Mutations in a nanobody designed against a DUF559 domain-containing protein

The target is a DUF559 domain-containing protein from Mesorhizobium sp.

Target sequence: MDLHIYPQHPVGKYRLDFAIPDKRIAIELDGHEYHKTKYQRTNDAKRDRWLYGQGWTVLRFTGTEIHQDLDRCLDEICTLVGVGRLNRPQK

Starting nanobody, numbered sequentially along the chain: QVQLVESGGGLVQAGGSLKVSCAASGRYFALYVLAWFRQAPGKEREFVSGIDPSGRTYYADSVKGRFTISRDNTKNTVSLQMDSLKPEDTAVYYCAAKAFFVQDIDDPEKYDYWGQGTQVTVSS

Predicted complex (target, then binder):
Amino acid sequence: MDLHIYPQHPVGKYRLDFAIPDKRIAIELDGHEYHKTKYQRTNDAKRDRWLYGQGWTVLRFTGTEIHQDLDRCLDEICTLVGVGRLNRPQK
Amino acid sequence: QVQLVESGGGLVQAGGSLKVSCAASGRYFALYVLAWFRQAPGKEREFVSGIDPSGRTYYADSVKGRFTISRDNTKNTVSLQMDSLKPEDTAVYYCAAKAFFVQDIDDPEKYDYWGQGTQVTVSS
Repeated sequence: MDLHIYPQHPVGKYRLDFAIPDKRIAIELDGHEYHKTKYQRTNDAKRDRWLYGQGWTVLRFTGTEIHQDLDRCLDEICTLVGVGRLNRPQK
Repeated sequence: QVQLVESGGGLVQAGGSLKVSCAASGRYFALYVLAWFRQAPGKEREFVSGIDPSGRTYYADSVKGRFTISRDNTKNTVSLQMDSLKPEDTAVYYCAAKAFFVQDIDDPEKYDYWGQGTQVTVSS
């Protein structure tokens, strides 16, 4: 099973770090910034709400999470796309 | 956490073919970039081929057109079909994995998981 993951994917006026368009999943990585300004937080919130209104699910991970808890980040992605789950119910 | 085990290496005559395979254990295989690197005696480890979660393939210039990488996400395997083999292809071949968002597919320092390697020897 192939996952179609595209870097720098455009949706409206935004460019997603990574996207899985078949499932309308956006994956945003904040790896280079540990402190956001109020402006940046507001813009991220507006961006996430707009994407939600367009039918997208946004997973946003901090640089700290990626560095310190990579397995959990990957597990959250797998849960949304339905691959690699340990206890997937078959009903 | 990924464990990688290579198989399929051996001795082959120049012009021949060989397929090496890598079995992966663990969760998240579908989210990894998989790659083959090789190292000949006295040389640095070099990139051979890679394949991302979308199935996009990458090849070093020296093997392009002769080698074919593939992956099977249901069996958690990545394979390298090597055709038209030359003596300079002689090396230990390593399977490696990294998460899909880690850049630089040909940089061995970016790969977190490595197999033990399998020897490929091409005689003239």

All structures and binding changes described here are computational predictions, not experimental observations.

1. The A30F, V102Y mutant is predicted to bind more tightly than the starting design. In CDR1, A30 only grazes target L3 and V83, whereas F30 rests against L3 and C78. In CDR3, V102 has no lasting contact, while Y102 brushes target I66, H67 and L70. The larger rings may fill space beside hydrophobic residues, but the nanobody also shifts and gains backbone hydrogen bonds from CDR2, so the cause is not isolated. This mutant becomes the parent.

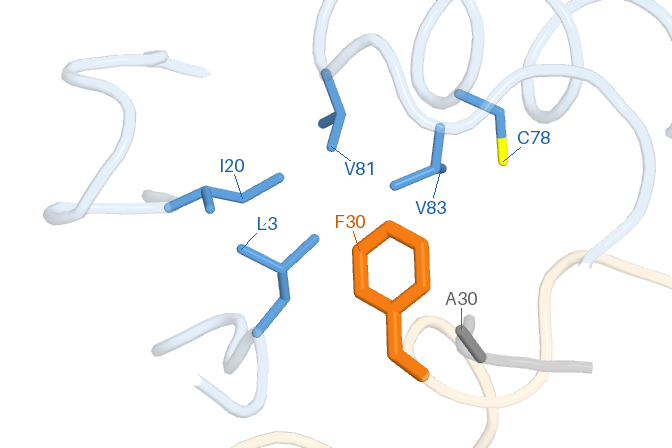
A30F near target L3, C78 and V83, with the old side chain gray, the new one orange and target residues blue. Only one of the repeated predictions is pictured each time, with dashes for its possible hydrogen bonds; the discussion ignores those that don't recur across predictions.

2. With P53M and Y113W, predicted binding is much weaker and no reliable pose emerges. The parent's P53, in CDR2, lies against target I5 and hydrogen-bonds to H4 through its backbone, while Y113 only skims target D71. A long methionine may crowd this close approach, although the tryptophan could also be responsible.

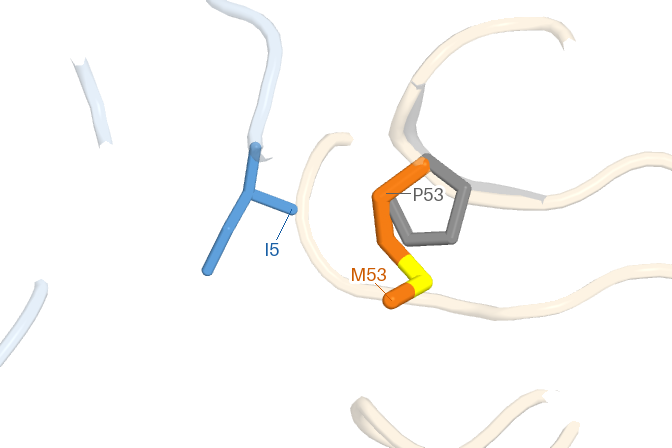
P53M beside target I5, overlaid on the parent's pose.

3. F101Y with Y113R is predicted to bind far more weakly. The parent's F101, in CDR3, sits among target L29, I66 and L70, where an added hydroxyl might be buried without a partner. Y113 is peripheral, which makes position 101 the likelier cause, but the mutant cannot be placed with confidence.

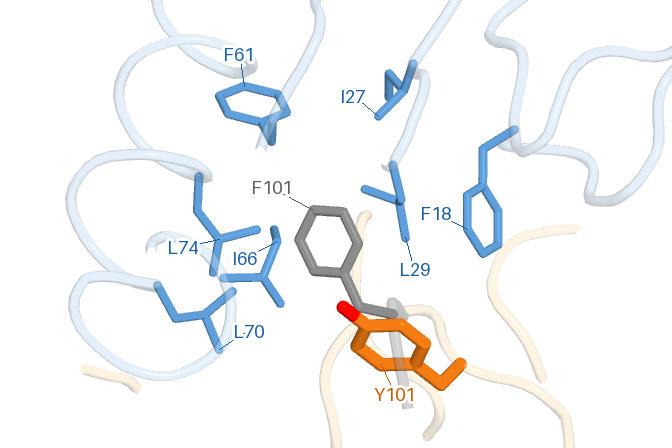
F101Y near target L29, I66 and L70.

4. The mutant carrying Y32R, F101Q and D112M is also expected to bind much more weakly. It puts a charge where Y32 meets target L74 and an amide into the nonpolar site of F101, while D112 has little contact to lose. No dependable pose results, plausibly because both polar replacements suit these hydrophobic surfaces poorly.

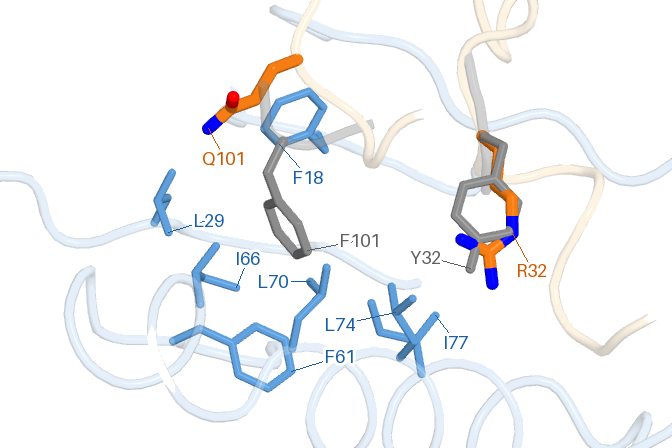
F101Q and Y32R near target L29, I66, L70 and L74, overlaid on the parent's pose.

5. Y28L and F101R together give far weaker predicted binding, with the pose unresolved. In CDR1 of the parent, Y28 lies along target helix residues L74, D75 and C78 and hydrogen-bonds to D75. Leucine cannot make that side-chain bond, and arginine at 101 would probably be costly to bury.

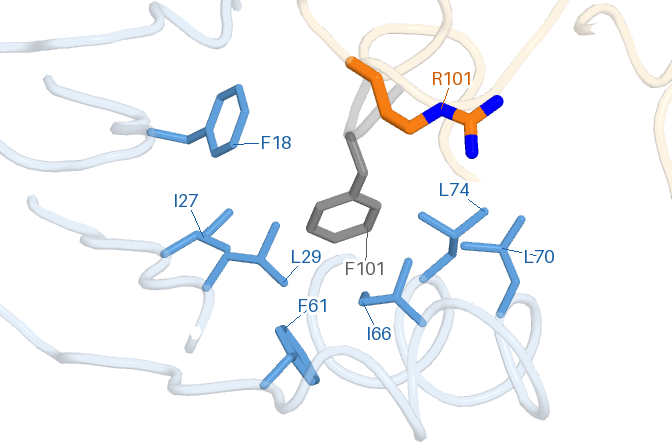
F101R among target L29, I66 and L70, overlaid on the parent's pose.

6. For S54P with F100R, the model predicts much weaker binding and settles on no pose. The parent's S54 forms a backbone hydrogen bond with target I5, and F100 nestles against target I5, F18, I27 and I77. Proline lacks a backbone NH and arginine brings charge to a hydrophobic patch, so either could be disruptive.

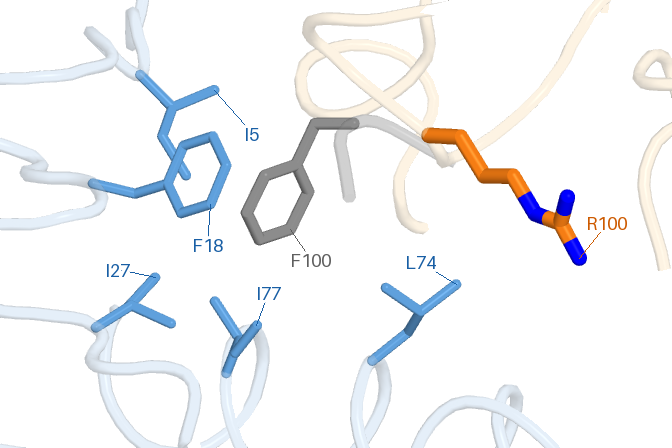
F100R near target I5, F18, I27 and I77, overlaid on the parent's pose.

7. The CDR1 mutant G26S, F30P, L31N is predicted to bind far more weakly. G26 makes no lasting contact, but F30 covers target L3 and C78, and L31 meets target I5, L74 and I77. Losing these two hydrophobic side chains, perhaps along with the loop's shape, may explain why no convincing pose is found.

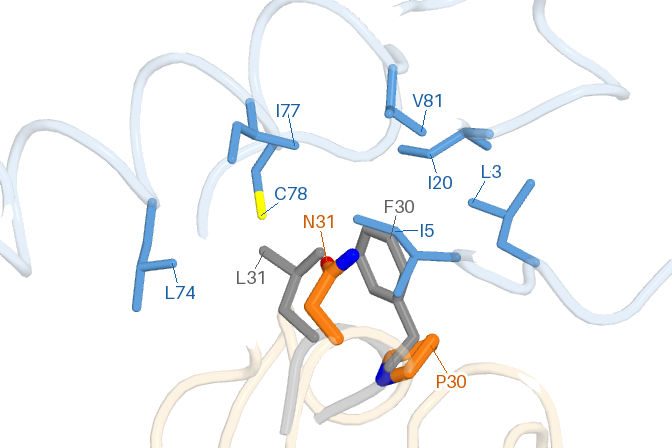
L31N and F30P near target L3, I5, L74 and C78, overlaid on the parent's pose.

8. P53T with S54G is predicted to bind much more tightly. T53 retains proline's packing against target I5 and replaces the bond to H4 with two hydrogen bonds to the I5 backbone. G54 keeps serine's backbone bond to I5 but not its contact with target Y6. Threonine supplies an NH and a hydroxyl that proline lacks, and glycine may help the loop fit, although neither is tested alone. Elsewhere, F30 gains target I5 and F101 gains C73 and L74, while Y28, L31 and Y32 each lose a helix contact. This mutant is the new parent.

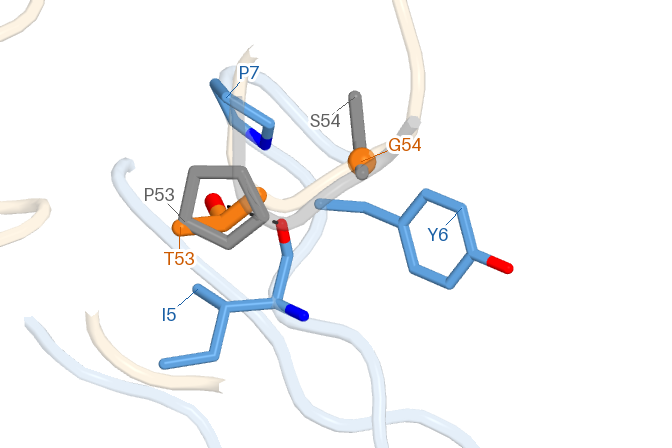
P53T and S54G beside target I5, Y6 and P7.

9. Combining L31F and F101M makes predicted binding much weaker and leaves the pose uncertain. In the parent, L31 touches target I5, L74 and C78, and F101 is surrounded by target L29, F61, I66, L70, C73 and L74. Both replacements are nonpolar, which suggests that shape matters as well as hydrophobicity at one or both sites.

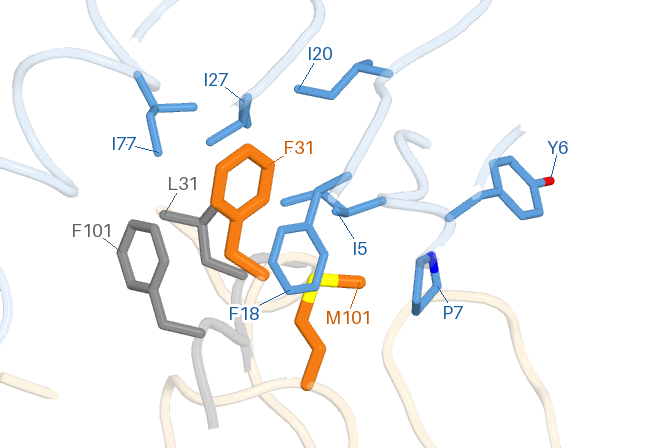
F101M and L31F with target I5, F18, I27 and I77, overlaid on the parent's pose.

10. The R27E, G54M, A99W mutant is expected to bind far more weakly, and it has no trustworthy pose. R27E reverses the charge in a salt bridge to target D75. The other two mutations add bulk where small residues approach closely, G54 at the target I5 backbone and A99 at target L70, and may cause crowding.

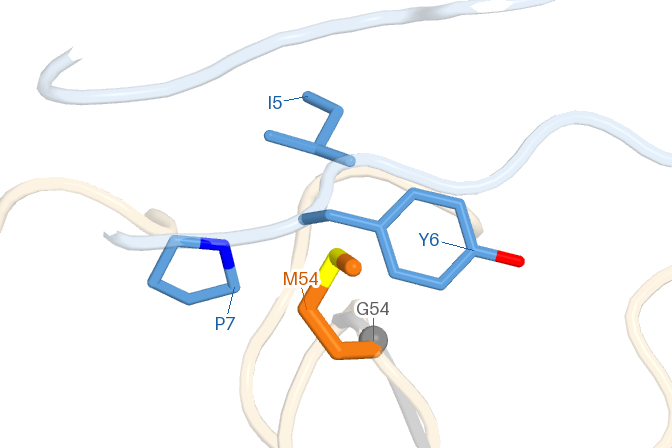
G54M near target I5, Y6 and P7, overlaid on the parent's pose.

11. Three CDR3 mutations, Q103R, D106P and D112R, together yield tighter predicted binding. R103 lies against target F18 as glutamine did, and position 106 has no lasting contact before or after. Unlike the aspartate it replaces, R112 engages the target, forming a salt bridge with D71, while L31 loses contact with target I5. The charge pair is a plausible source of the gain but is not isolated. All three mutations pass into the parent.

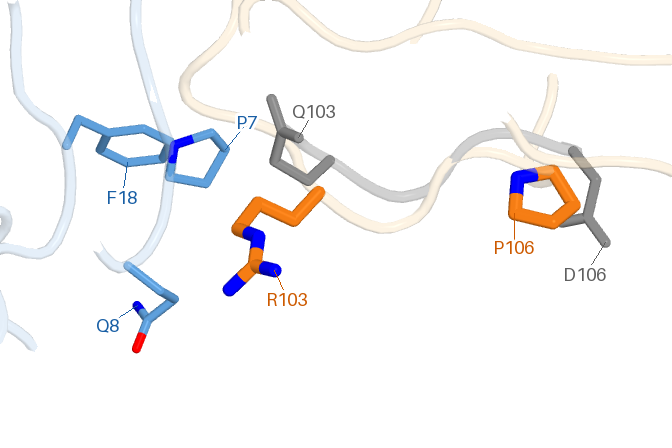
Q103R and D106P with target P7, Q8 and F18.

12. G55T with Y113D is predicted to bind about as tightly as the parent, which is retained. T55 grazes target H4, which glycine does not, and T53 adds a backbone hydrogen bond to H4. Position 113 stays clear of the target with either side chain, consistent with a minor role.

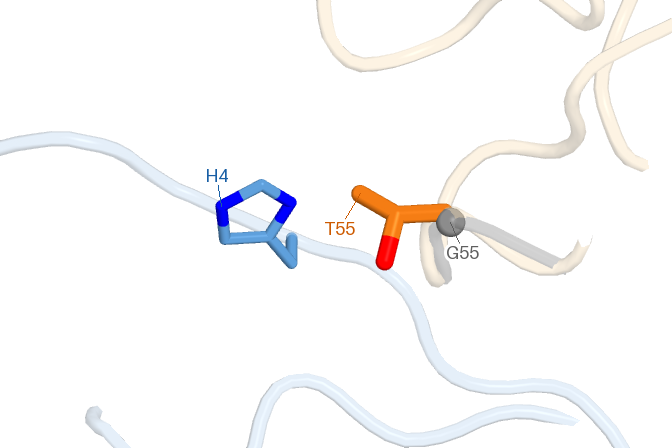
G55T beside target H4.

13. Pairing R27E with G55T leaves predicted binding essentially unchanged, so the parent stays. R27 no longer holds a steady contact in this parent, E27 only brushes target V83 and G84, and T55 again skims H4. This tolerance points toward G54M or A99W as the problem in mutant 10, although the parents differ.

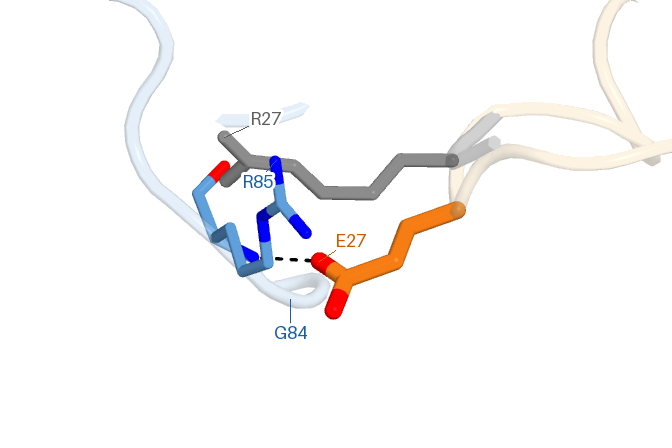
R27E near target G84 and R85.

14. Much weaker binding is predicted for F30I, D52Y and F100L together. The parent's F30 contacts target L3, I5 and C78, D52 abuts P7, and F100 spans I5, F18, I27, L74 and I77. The smaller aliphatic residues may underfill their sites, or tyrosine may crowd P7. Without a reliable pose, these possibilities remain open.

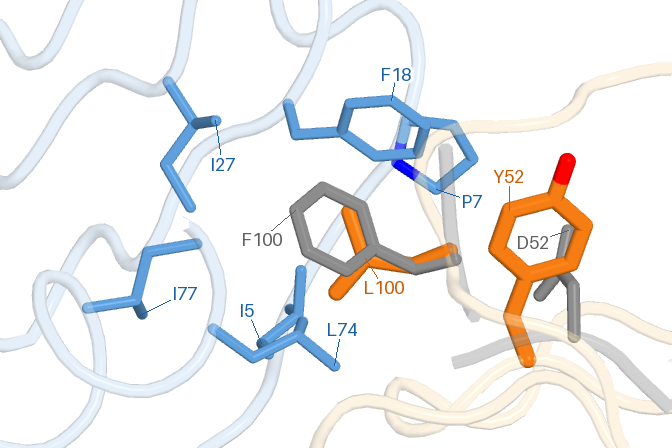
F100L and D52Y near target I5, P7, F18 and I27.

15. The Y32D, T53H mutant is predicted to bind far more weakly and cannot be positioned with confidence. Y32 now only grazes target L74, but aspartate would bring a charge near that leucine. Histidine removes the hydroxyl of T53 and, like methionine earlier, may be too large to lie against target I5.

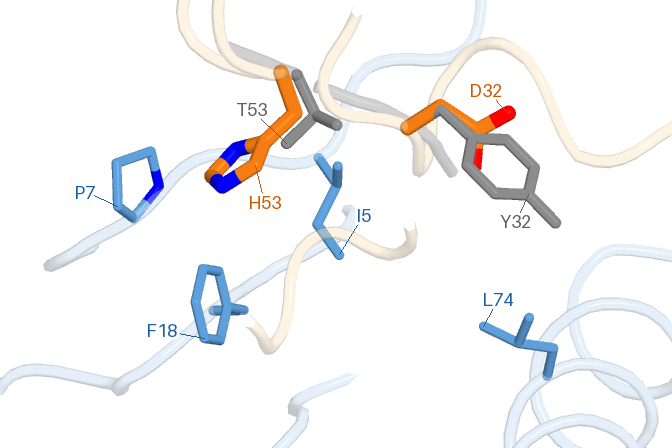
T53H and Y32D near target I5, P7 and L74.

16. With R27E, L34M and G55T, predicted binding is about the same, and the parent is kept. None of the three original residues has a lasting target contact. M34 makes none either, and E27 and T55 merely brush target Q90 and H4, respectively.

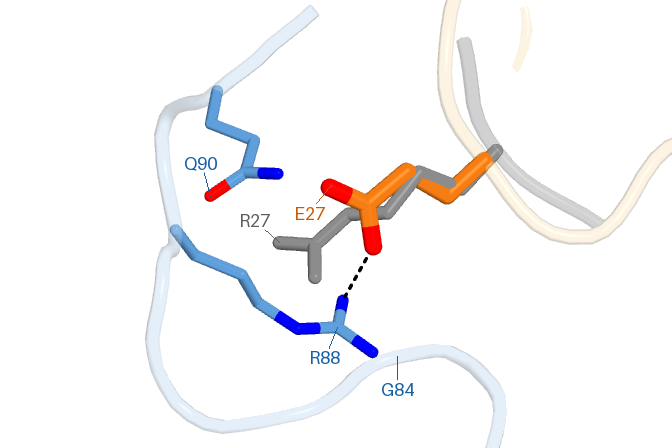
R27E near target G84, R88 and Q90.

The best design is mutant 11, which carries A30F, P53T, S54G, V102Y, Q103R, D106P and D112R. It has a confidently modelled interface and is predicted to bind much more tightly than the starting nanobody.

Final sequence: QVQLVESGGGLVQAGGSLKVSCAASGRYFFLYVLAWFRQAPGKEREFVSGIDTGGRTYYADSVKGRFTISRDNTKNTVSLQMDSLKPEDTAVYYCAAKAFFYRDIPDPEKYRYWGQGTQVTVSS

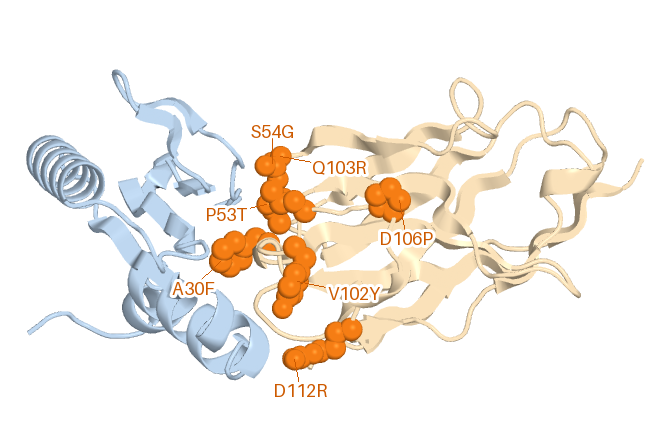
The final complex, with the target pale blue, the nanobody pale orange and side chains that differ from the start shown as orange spheres.

The predictions favor a binder that covers the target's hydrophobic strand and helix surface while hydrogen-bonding to its N-terminal loop. Phenylalanines at binder positions 100 and 101 form the core, the first against target I5, F18 and I27, the second against L29, F61, I66 and L70, and both against L74 and I77. Binder F30 and L31, with Y28 alongside, extend this cover around target C78, and Y102 adds contact with I66. Small residues are favored at the target I5 backbone, threonine at binder position 53 and glycine at 54, as is an arginine at 112 facing target D71.

Binder positions 27, 34, 55 and 113 tolerate the changes tried on the final design. The predictions argue against replacing the three phenylalanines, even with other nonpolar residues, against polar or charged side chains at 31 and 32, and against bulk at 52 to 54 or 99. Every mutant carries several mutations, so these preferences are inferred from combinations.